Student: The target is the bacterial peptide methionine sulfoxide reductase MsrB: MEKVIKSEQEWQEQLSPLAYQVTRKAATERAFTGEFWDHHATGIYHCVCCGTALFASDAKFDSGCGWPSYFRALNPANVRERADYTHGMTRTEILCNICDAHLGHVFPDGPPPTGLRYCINSAAMTFTPI

The starting nanobody is: EVQLVESGGGVVQPGGSLRLSCAASGFTSRNYFDAWYRQAAGIERELIASIGLGDATFYVDSVKGRFTISRDNSENTMYLQMNSLRAEDTGLYYCARILLDKPIKPYWGQGTLVTVSS

Folding the sequences together gives this model.
């Protein structure tokens, strides 16, 4: 695996304004407004920036939080964790490990088997049906 | 204008190997990921492998360890090496290129037939 590195201008030219703000500037899409918060199709969610497979539908669950939620990543090597102290909170940020796209956060309040809730912005992903 | 052309399909015995190729032409964007799909008779196409821009790969469980997706960017060609083929691998194999520019858009090849039979 190799890192995908582009200039901010290159990302802005590729990505929609919302996807750019989310993935490159760590914005959060508004709850209940994204494409995937109530999406239940079988398939794979890929990074919108670099096409890396990130999450699968078999780990997706309805959290009620207004963002797509997963109890595990598809491949732990494809995501990266980073401490996030913004907004007066201590959270764990989740990034695409290939291109450093901001995806969302992971919380320890999820369901079995992992107890984890990956709370991910729809704008950071594109979906490929199986 | 844009085109994906699969080749390398054929008839092979169980346990055999095939290497599929997908030649891409006419694409101007470098922002994409590539995938292989297969379609058995009467069933929707199913994703079997994908490769992102950083060469991160994904395989469905039924092919993991037997199939290898790769690409040669200098030749704008993607490959699927298929080893230890089984009868259930029989089907039409399609390559796809999913552009990551806005709007995100898939492009499909025409398919190449793989038949695994004794």
């Amino acid at each position: 695996m190799e890192k995908v590195i582009k200039s901010e201008q290159e990302w802005q030219e590729q990505l929609s304004p919302l996807a750019y703000q989310v993935t490159r500037k760590a914005a959060t899409e508004r709850a209940f407004t994204g494409e995937f918060w109530d999406h239940h199709a079988t398939g794979i969610y890929h990074c919108v920036c670099c096409g890396t497979a990130l999450f699968a539908s078999d780990a997706k669950f309805d959290s009620g939080c207004g963002w797509p939620s997963y109890f595990r990543a598809l491949n732990p090597a494809n995501v990266r964790e980073r401490a996030d102290y913004t907004h007066g909170m201590t959270r764990t940020e989740i990034l695409c490990n290939i291109c450093d796209a901001h995806l969302g956060h992971v919380f320890p309040d999820g369901p079995p088997p992992t107890g984890l809730r990956y709370c991910i912005n729809s704008a950071a992903m594109t979906f490929t049906p199986i | 204008e844009v085109q994906l052309v699969e080749s390398g399909g054929g008839v092979v015995q169980p346990g055999g190997s095939l290497r599929l190729s997908c030649a891409a032409s006419g694409f101007t964007s470098r922002n994409y990921f590539d995938a292989w799909y297969r379609q058995a008779a009467g069933i929707e196409r199913e994703l079997i492998a994908s490769i992102g821009l950083g060469d991160a790969t994904f395989y469905v469980d039924s092919v993991k360890g037997r199939f290898t997706i790769s690409r040669d960017n200098s030749e704008n060609t993607m490959y699927l090496q298929m080893n230890s083929l089984r009868a259930e691998d029989t089907g039409l194999y399609y390559c796809a290129r999913i552009l990551l520019d806005k709007p995100i858009k898939p492009y499909w090849g025409q398919g190449t037939l793989v038949t695994v039979s004794s």

Tutor: All structures and outcomes here are computed predictions about the interface, not measurements.

Student: Numbering sequentially along each chain, the first trial is binder mutation G54N. This CDR2 glycine shares a backbone hydrogen bond with target E2. Would asparagine likely compromise the hold?

Tutor: Yes, likely severely. No reliable pose emerges. Glycine's small size or flexibility may be what permits that bond.

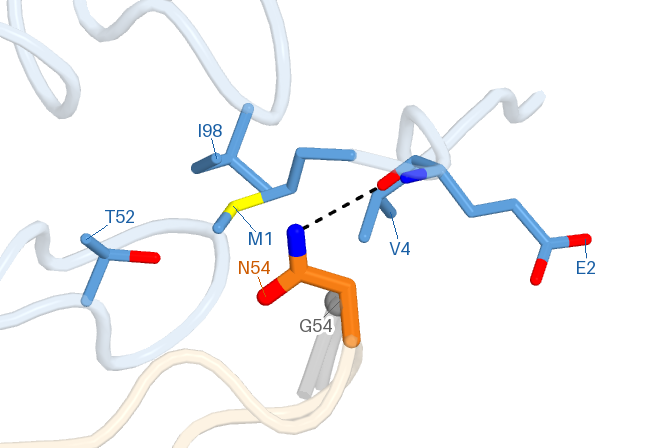
G54N, old side chain gray and new orange, with target M1, E2, V4, T52 and I98 in blue. Here and below, any dashes link polar atoms that lie close in one sampled model; the text goes by what most predictions agree on, which may be fewer bonds.

Student: P106T changes a CDR3 proline with no stable target contact. Is this a poorer binder?

Tutor: No, it is predicted to be better, and becomes the baseline. Threonine makes no stable contact either, so contacts don't explain the gain.

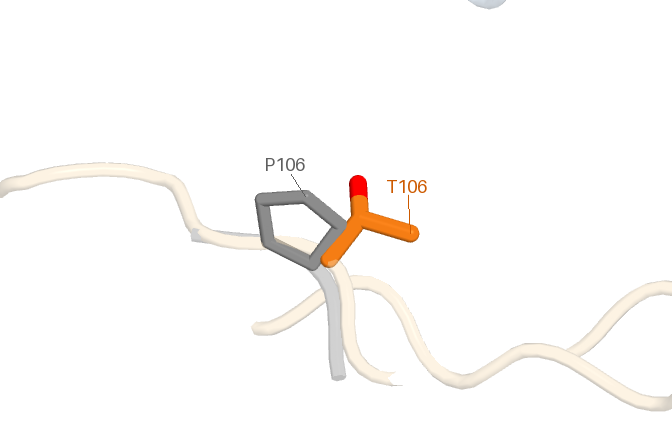
P106T, with no target residue near enough to draw.

Student: Next come L53D and F58V in CDR2. L53 meets target C50 through packing and a backbone bond; F58 rests on target I44, A53 and L74. Is the variant predicted to bind better?

Tutor: No, far worse, with no convincing pose. Adding charge and removing a ring probably spoil hydrophobic packing, though their effects can't be separated.

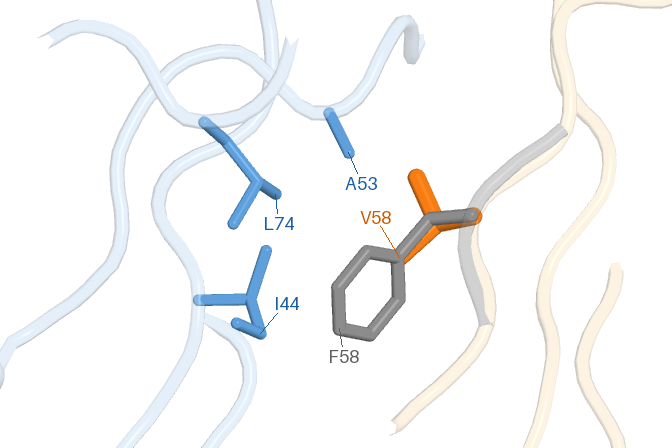
F58V, overlaid on the earlier pose, with target I44, A53 and L74.

Student: In CDR3, D101 only grazes target Q14. Would D101L likely loosen the grip?

Tutor: Yes, probably greatly. Leucine finds no lasting contact. Binder L100 gains target G51, but binder K102 loses its backbone bond to target Q14, binder Y37 leaves target T128, and binder D55 nears the likewise negative target E2. Aspartate may support the loop's shape.

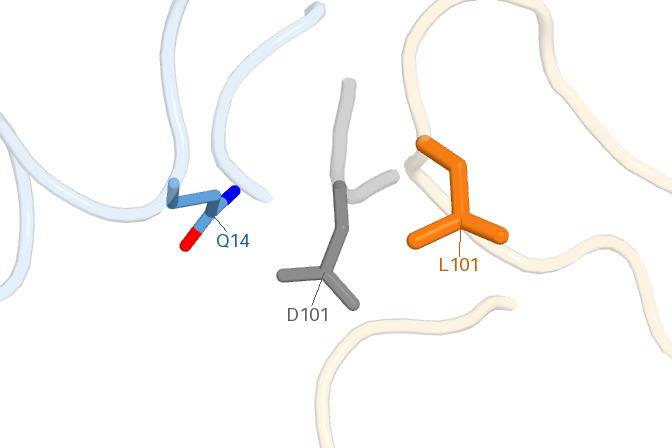
D101L with target Q14.

Student: In CDR1, N31 hydrogen-bonds to target K6 and touches target Q14, while F33 lies against target H46 and G51. Do N31S and F33Q make a poorer binder?

Tutor: Yes, a far poorer one is predicted, and its placement is uncertain. Serine may lack the reach, or glutamine the flat packing surface.

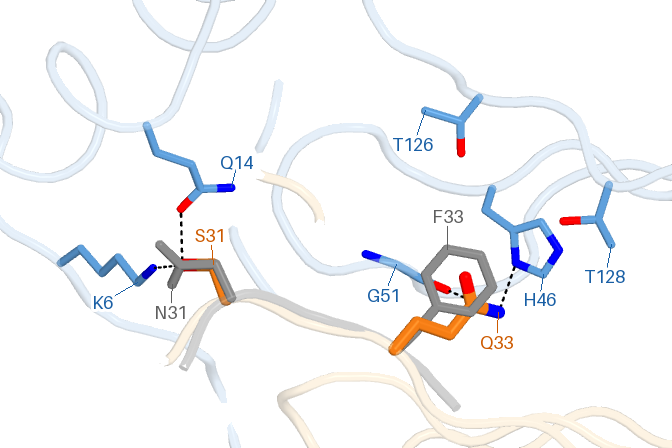
F33Q and N31S with target K6, Q14, H46, G51, T126 and T128.

Student: G54Q revisits the glycine bonded to target E2. Is it predicted to bind better?

Tutor: No, far worse. Glutamine packs against target E2, K3, V4 and I98, and binder L53 reaches target V4, but the backbone bond disappears. Binder Y37 and A56 also lose target T128 and M1, respectively. Extra packing apparently cannot replace glycine's close fit.

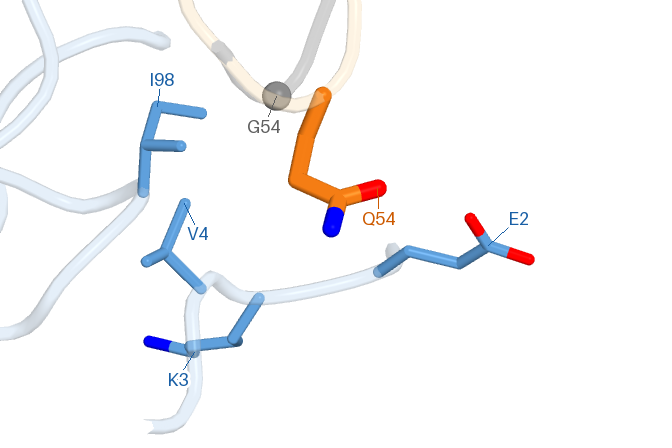
G54Q with target E2, K3, V4 and I98.

Student: F33Q with G54V changes the ring on target H46 and G51 and the glycine bonded to target E2. Would the hold likely suffer?

Tutor: Yes, likely badly. The model settles on no pose. Valine may crowd the backbone pairing, though losing the ring could also matter.

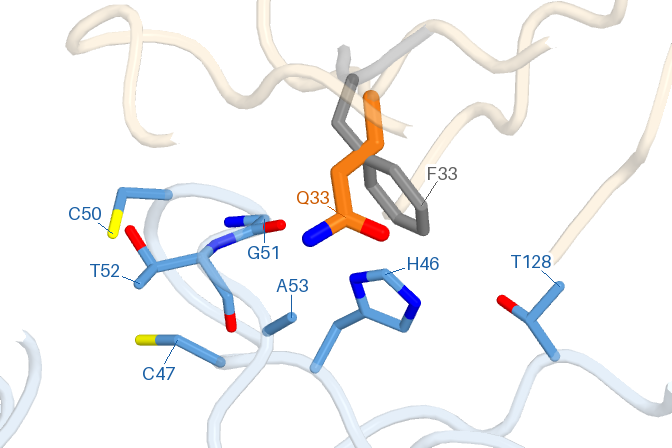
F33Q, overlaid on the earlier pose, with target H46, C47, C50, G51, T52, A53 and T128.

Student: Now R30S and L53M. R30, in CDR1, has no consistent contact; L53 packs and bonds with target C50. Is this a poorer binder?

Tutor: No, a better one is predicted, and both mutations join the baseline. Methionine keeps both C50 interactions and adds target V4, while framework L47 gains target T128. The flexible hydrophobic chain plausibly fits better, but R30S may contribute.

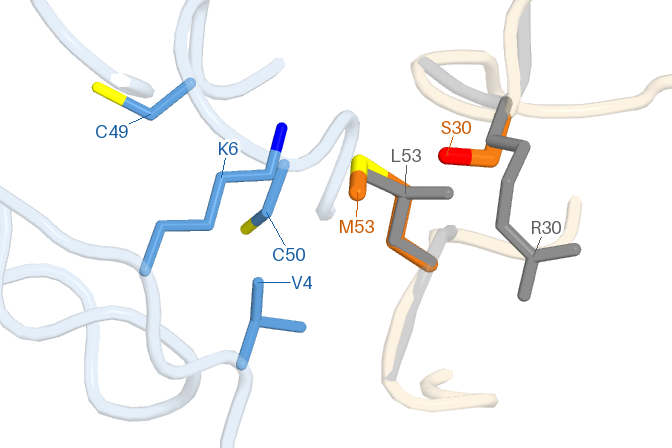
L53M and R30S with target V4, K6, C49 and C50.

Student: In CDR2, S50 hydrogen-bonds to target H46, and F58 covers target I44, A53 and L74. Are S50R and F58M together predicted to improve binding?

Tutor: No, they make it much worse, leaving no trustworthy pose. Arginine may be too bulky, and methionine may cover the patch poorly.

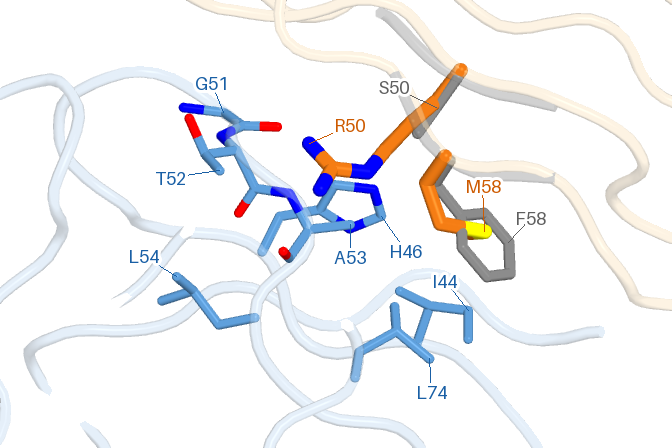
S50R and F58M, overlaid on the earlier pose, with target I44, H46, G51, T52, A53, L54 and L74.

Student: Binder M53 touches target V4 and C50, bonding to the latter's backbone. Would M53Y likely compromise the hold?

Tutor: Yes, a large loss is expected, with no dependable pose. Since leucine and methionine both fit, tyrosine's rigid ring is probably too large.

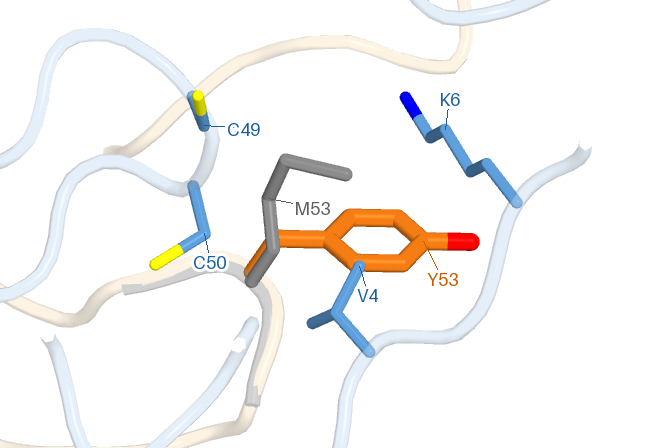
M53Y with target V4, K6, C49 and C50.

Student: Binder G52 skims target C50, G51 and T52, and L100 in CDR3 leans on target C50. Do G52E and L100A give a poorer binder?

Tutor: Yes, far poorer in the prediction, which cannot place it reliably. Glutamate may force charge into a tight space, while alanine may give up hydrophobic contact.

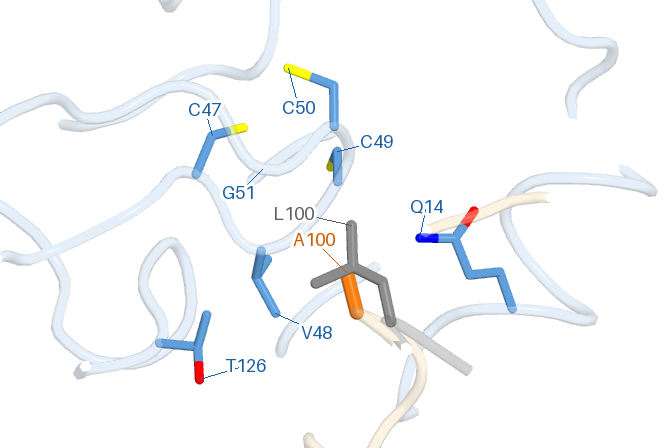
L100A, overlaid on the earlier pose, with target Q14, C47, V48, C49, C50, G51 and T126.

Student: D101L returns on the newer baseline, where aspartate still brushes target Q14. Is it predicted to bind better here?

Tutor: No, worse. Leucine also brushes Q14, but binder K102 again loses its backbone bond to that residue. The repetition suggests that aspartate helps position its neighbor.

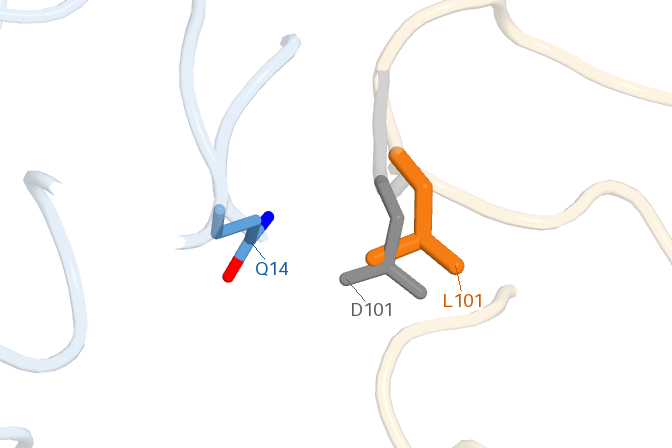
D101L beside target Q14.

Student: S50R now pairs with I104L. S50 bonds to target H46; I104, in CDR3, lightly touches target V48 and T126. Would the hold likely weaken?

Tutor: Yes, probably sharply, and no clear pose results. Arginine is the shared suspect in both its pairings, though neither isolates it.

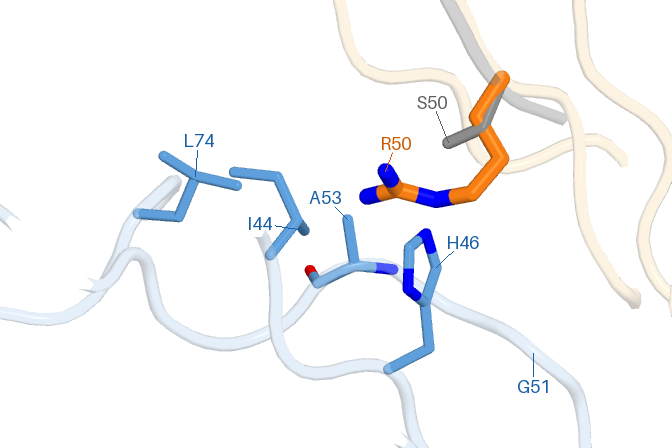
S50R, overlaid on the earlier pose, with target I44, H46, G51, A53 and L74.

Student: F58W enlarges the ring on target I44, A53 and L74. Is this a poorer binder?

Tutor: No, it is predicted to be about equivalent, and the baseline keeps phenylalanine. Tryptophan retains those contacts and adds target I130. Either ring seems to satisfy this hydrophobic patch.

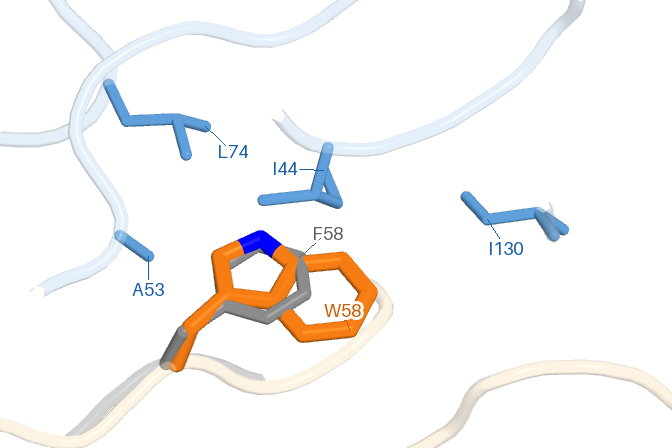
F58W with target I44, A53, L74 and I130.

Student: D55G in CDR2 and P103I in CDR3 replace residues without persistent target contacts. Is the variant predicted to bind better?

Tutor: Yes, and it becomes the baseline. Neither new residue makes steady contact, but binder K102 gains a hydrogen bond to the backbone of target Q12. Altered loop shape or less negative charge near target E2 might help; neither mutation can be credited alone.

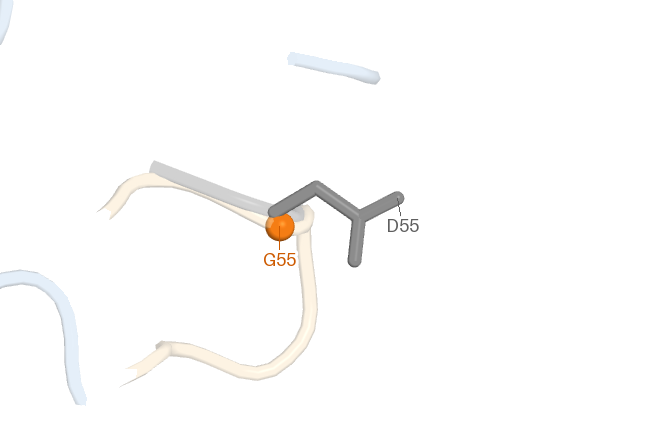
D55G, with no target residue near enough to draw.

Student: Next are N31R and K102V. N31 contacts target K6 and Q14; K102 bonds to the target backbone at Q12, Q14 and L15 and packs against L15. Would the grip likely suffer?

Tutor: Yes, likely greatly. Arginine packs against target K6, W11 and Q14 and bonds to the target backbone at Q14, V48 and C49, but the K6 bond goes. Valine touches only target S16, and binder L100 loses its bond to target Q14. Losing the CDR3 bonds may outweigh arginine's gains.

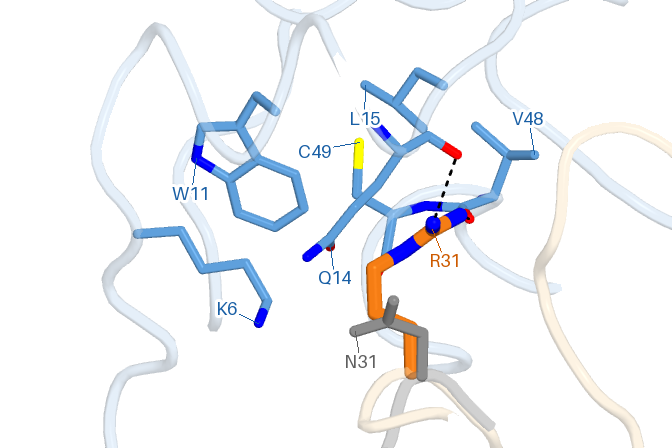
N31R with target K6, W11, Q14, L15, V48 and C49.

Student: F33S and K102Y replace the ring on target H46 and G51 and the lysine bonded to target Q12, Q14 and L15. Is this a poorer binder?

Tutor: Yes, far poorer by prediction. Serine scarcely reaches target G51. Tyrosine keeps the Q14 backbone bond and touches target S16, but loses Q12 and L15. Binder L100 gains target G51, while binder L47 loses target I44. Lost ring packing and lysine bonds could both contribute.

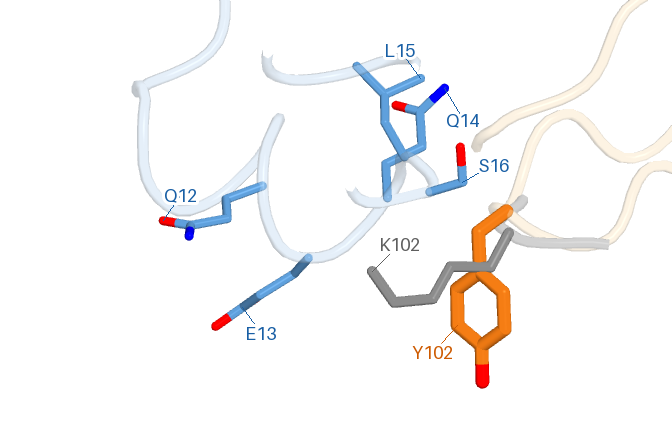
K102Y with target Q12, E13, Q14, L15 and S16.

Student: S50R and F58M recur, with S50 now just grazing target H46 and A53, and F58 still on target I44, A53 and L74. Is better binding predicted here?

Tutor: No, far worse, again without a credible pose. With serine's bond already absent, crowding or loss of the ring seems the likelier cause.

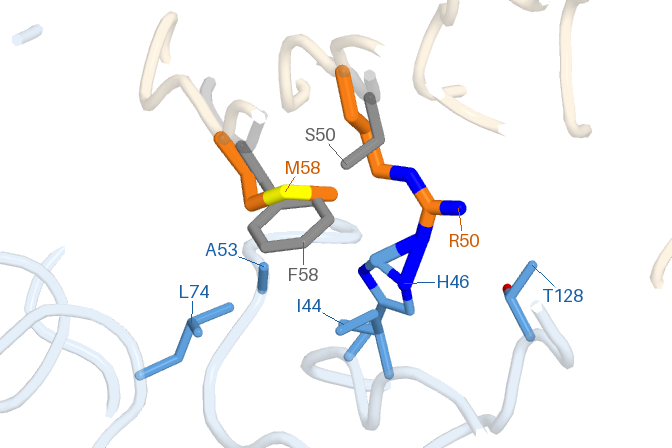
F58M and S50R with target I44, H46, A53, L74 and T128.

Student: Which design is best overall?

Tutor: The baseline carrying R30S, L53M, D55G, P103I and P106T, confidently modelled and predicted to bind far better than the start: EVQLVESGGGVVQPGGSLRLSCAASGFTSSNYFDAWYRQAAGIERELIASIGMGGATFYVDSVKGRFTISRDNSENTMYLQMNSLRAEDTGLYYCARILLDKIIKTYWGQGTLVTVSS

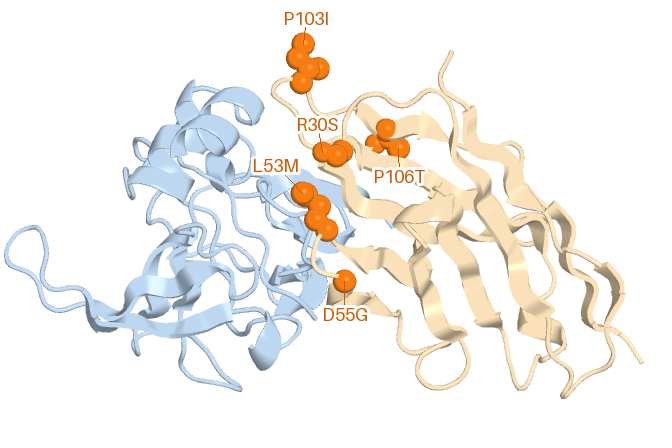
The final complex, target pale blue and binder pale orange, with changed side chains as orange spheres.

Student: What does this target want from a binder?

Tutor: The predictions favor hydrophobic packing combined with backbone hydrogen bonds. For packing, they favor an aromatic ring at binder position 58 over target I44, A53 and L74, and a flexible hydrophobic chain at 53 against target V4 and C50. The best design also keeps binder F33 on target H46 and G51, binder L100 on target C50, and framework L47 on target I44, T128 and I130.

For hydrogen bonds, they favor glycine at 54 pairing with target E2, asparagine at 31 reaching target K6, and lysine at 102 engaging the target backbone at Q12, Q14 and L15, apparently supported by binder D101.

They disfavor larger residues at 54, tyrosine at 53 and leucine at 101. Bulky charges at 50 or 52, and losing the rings at 33 or 58, also look costly, though only paired mutations support that. Above all, they favor preserving backbone bonds over simply adding contacts.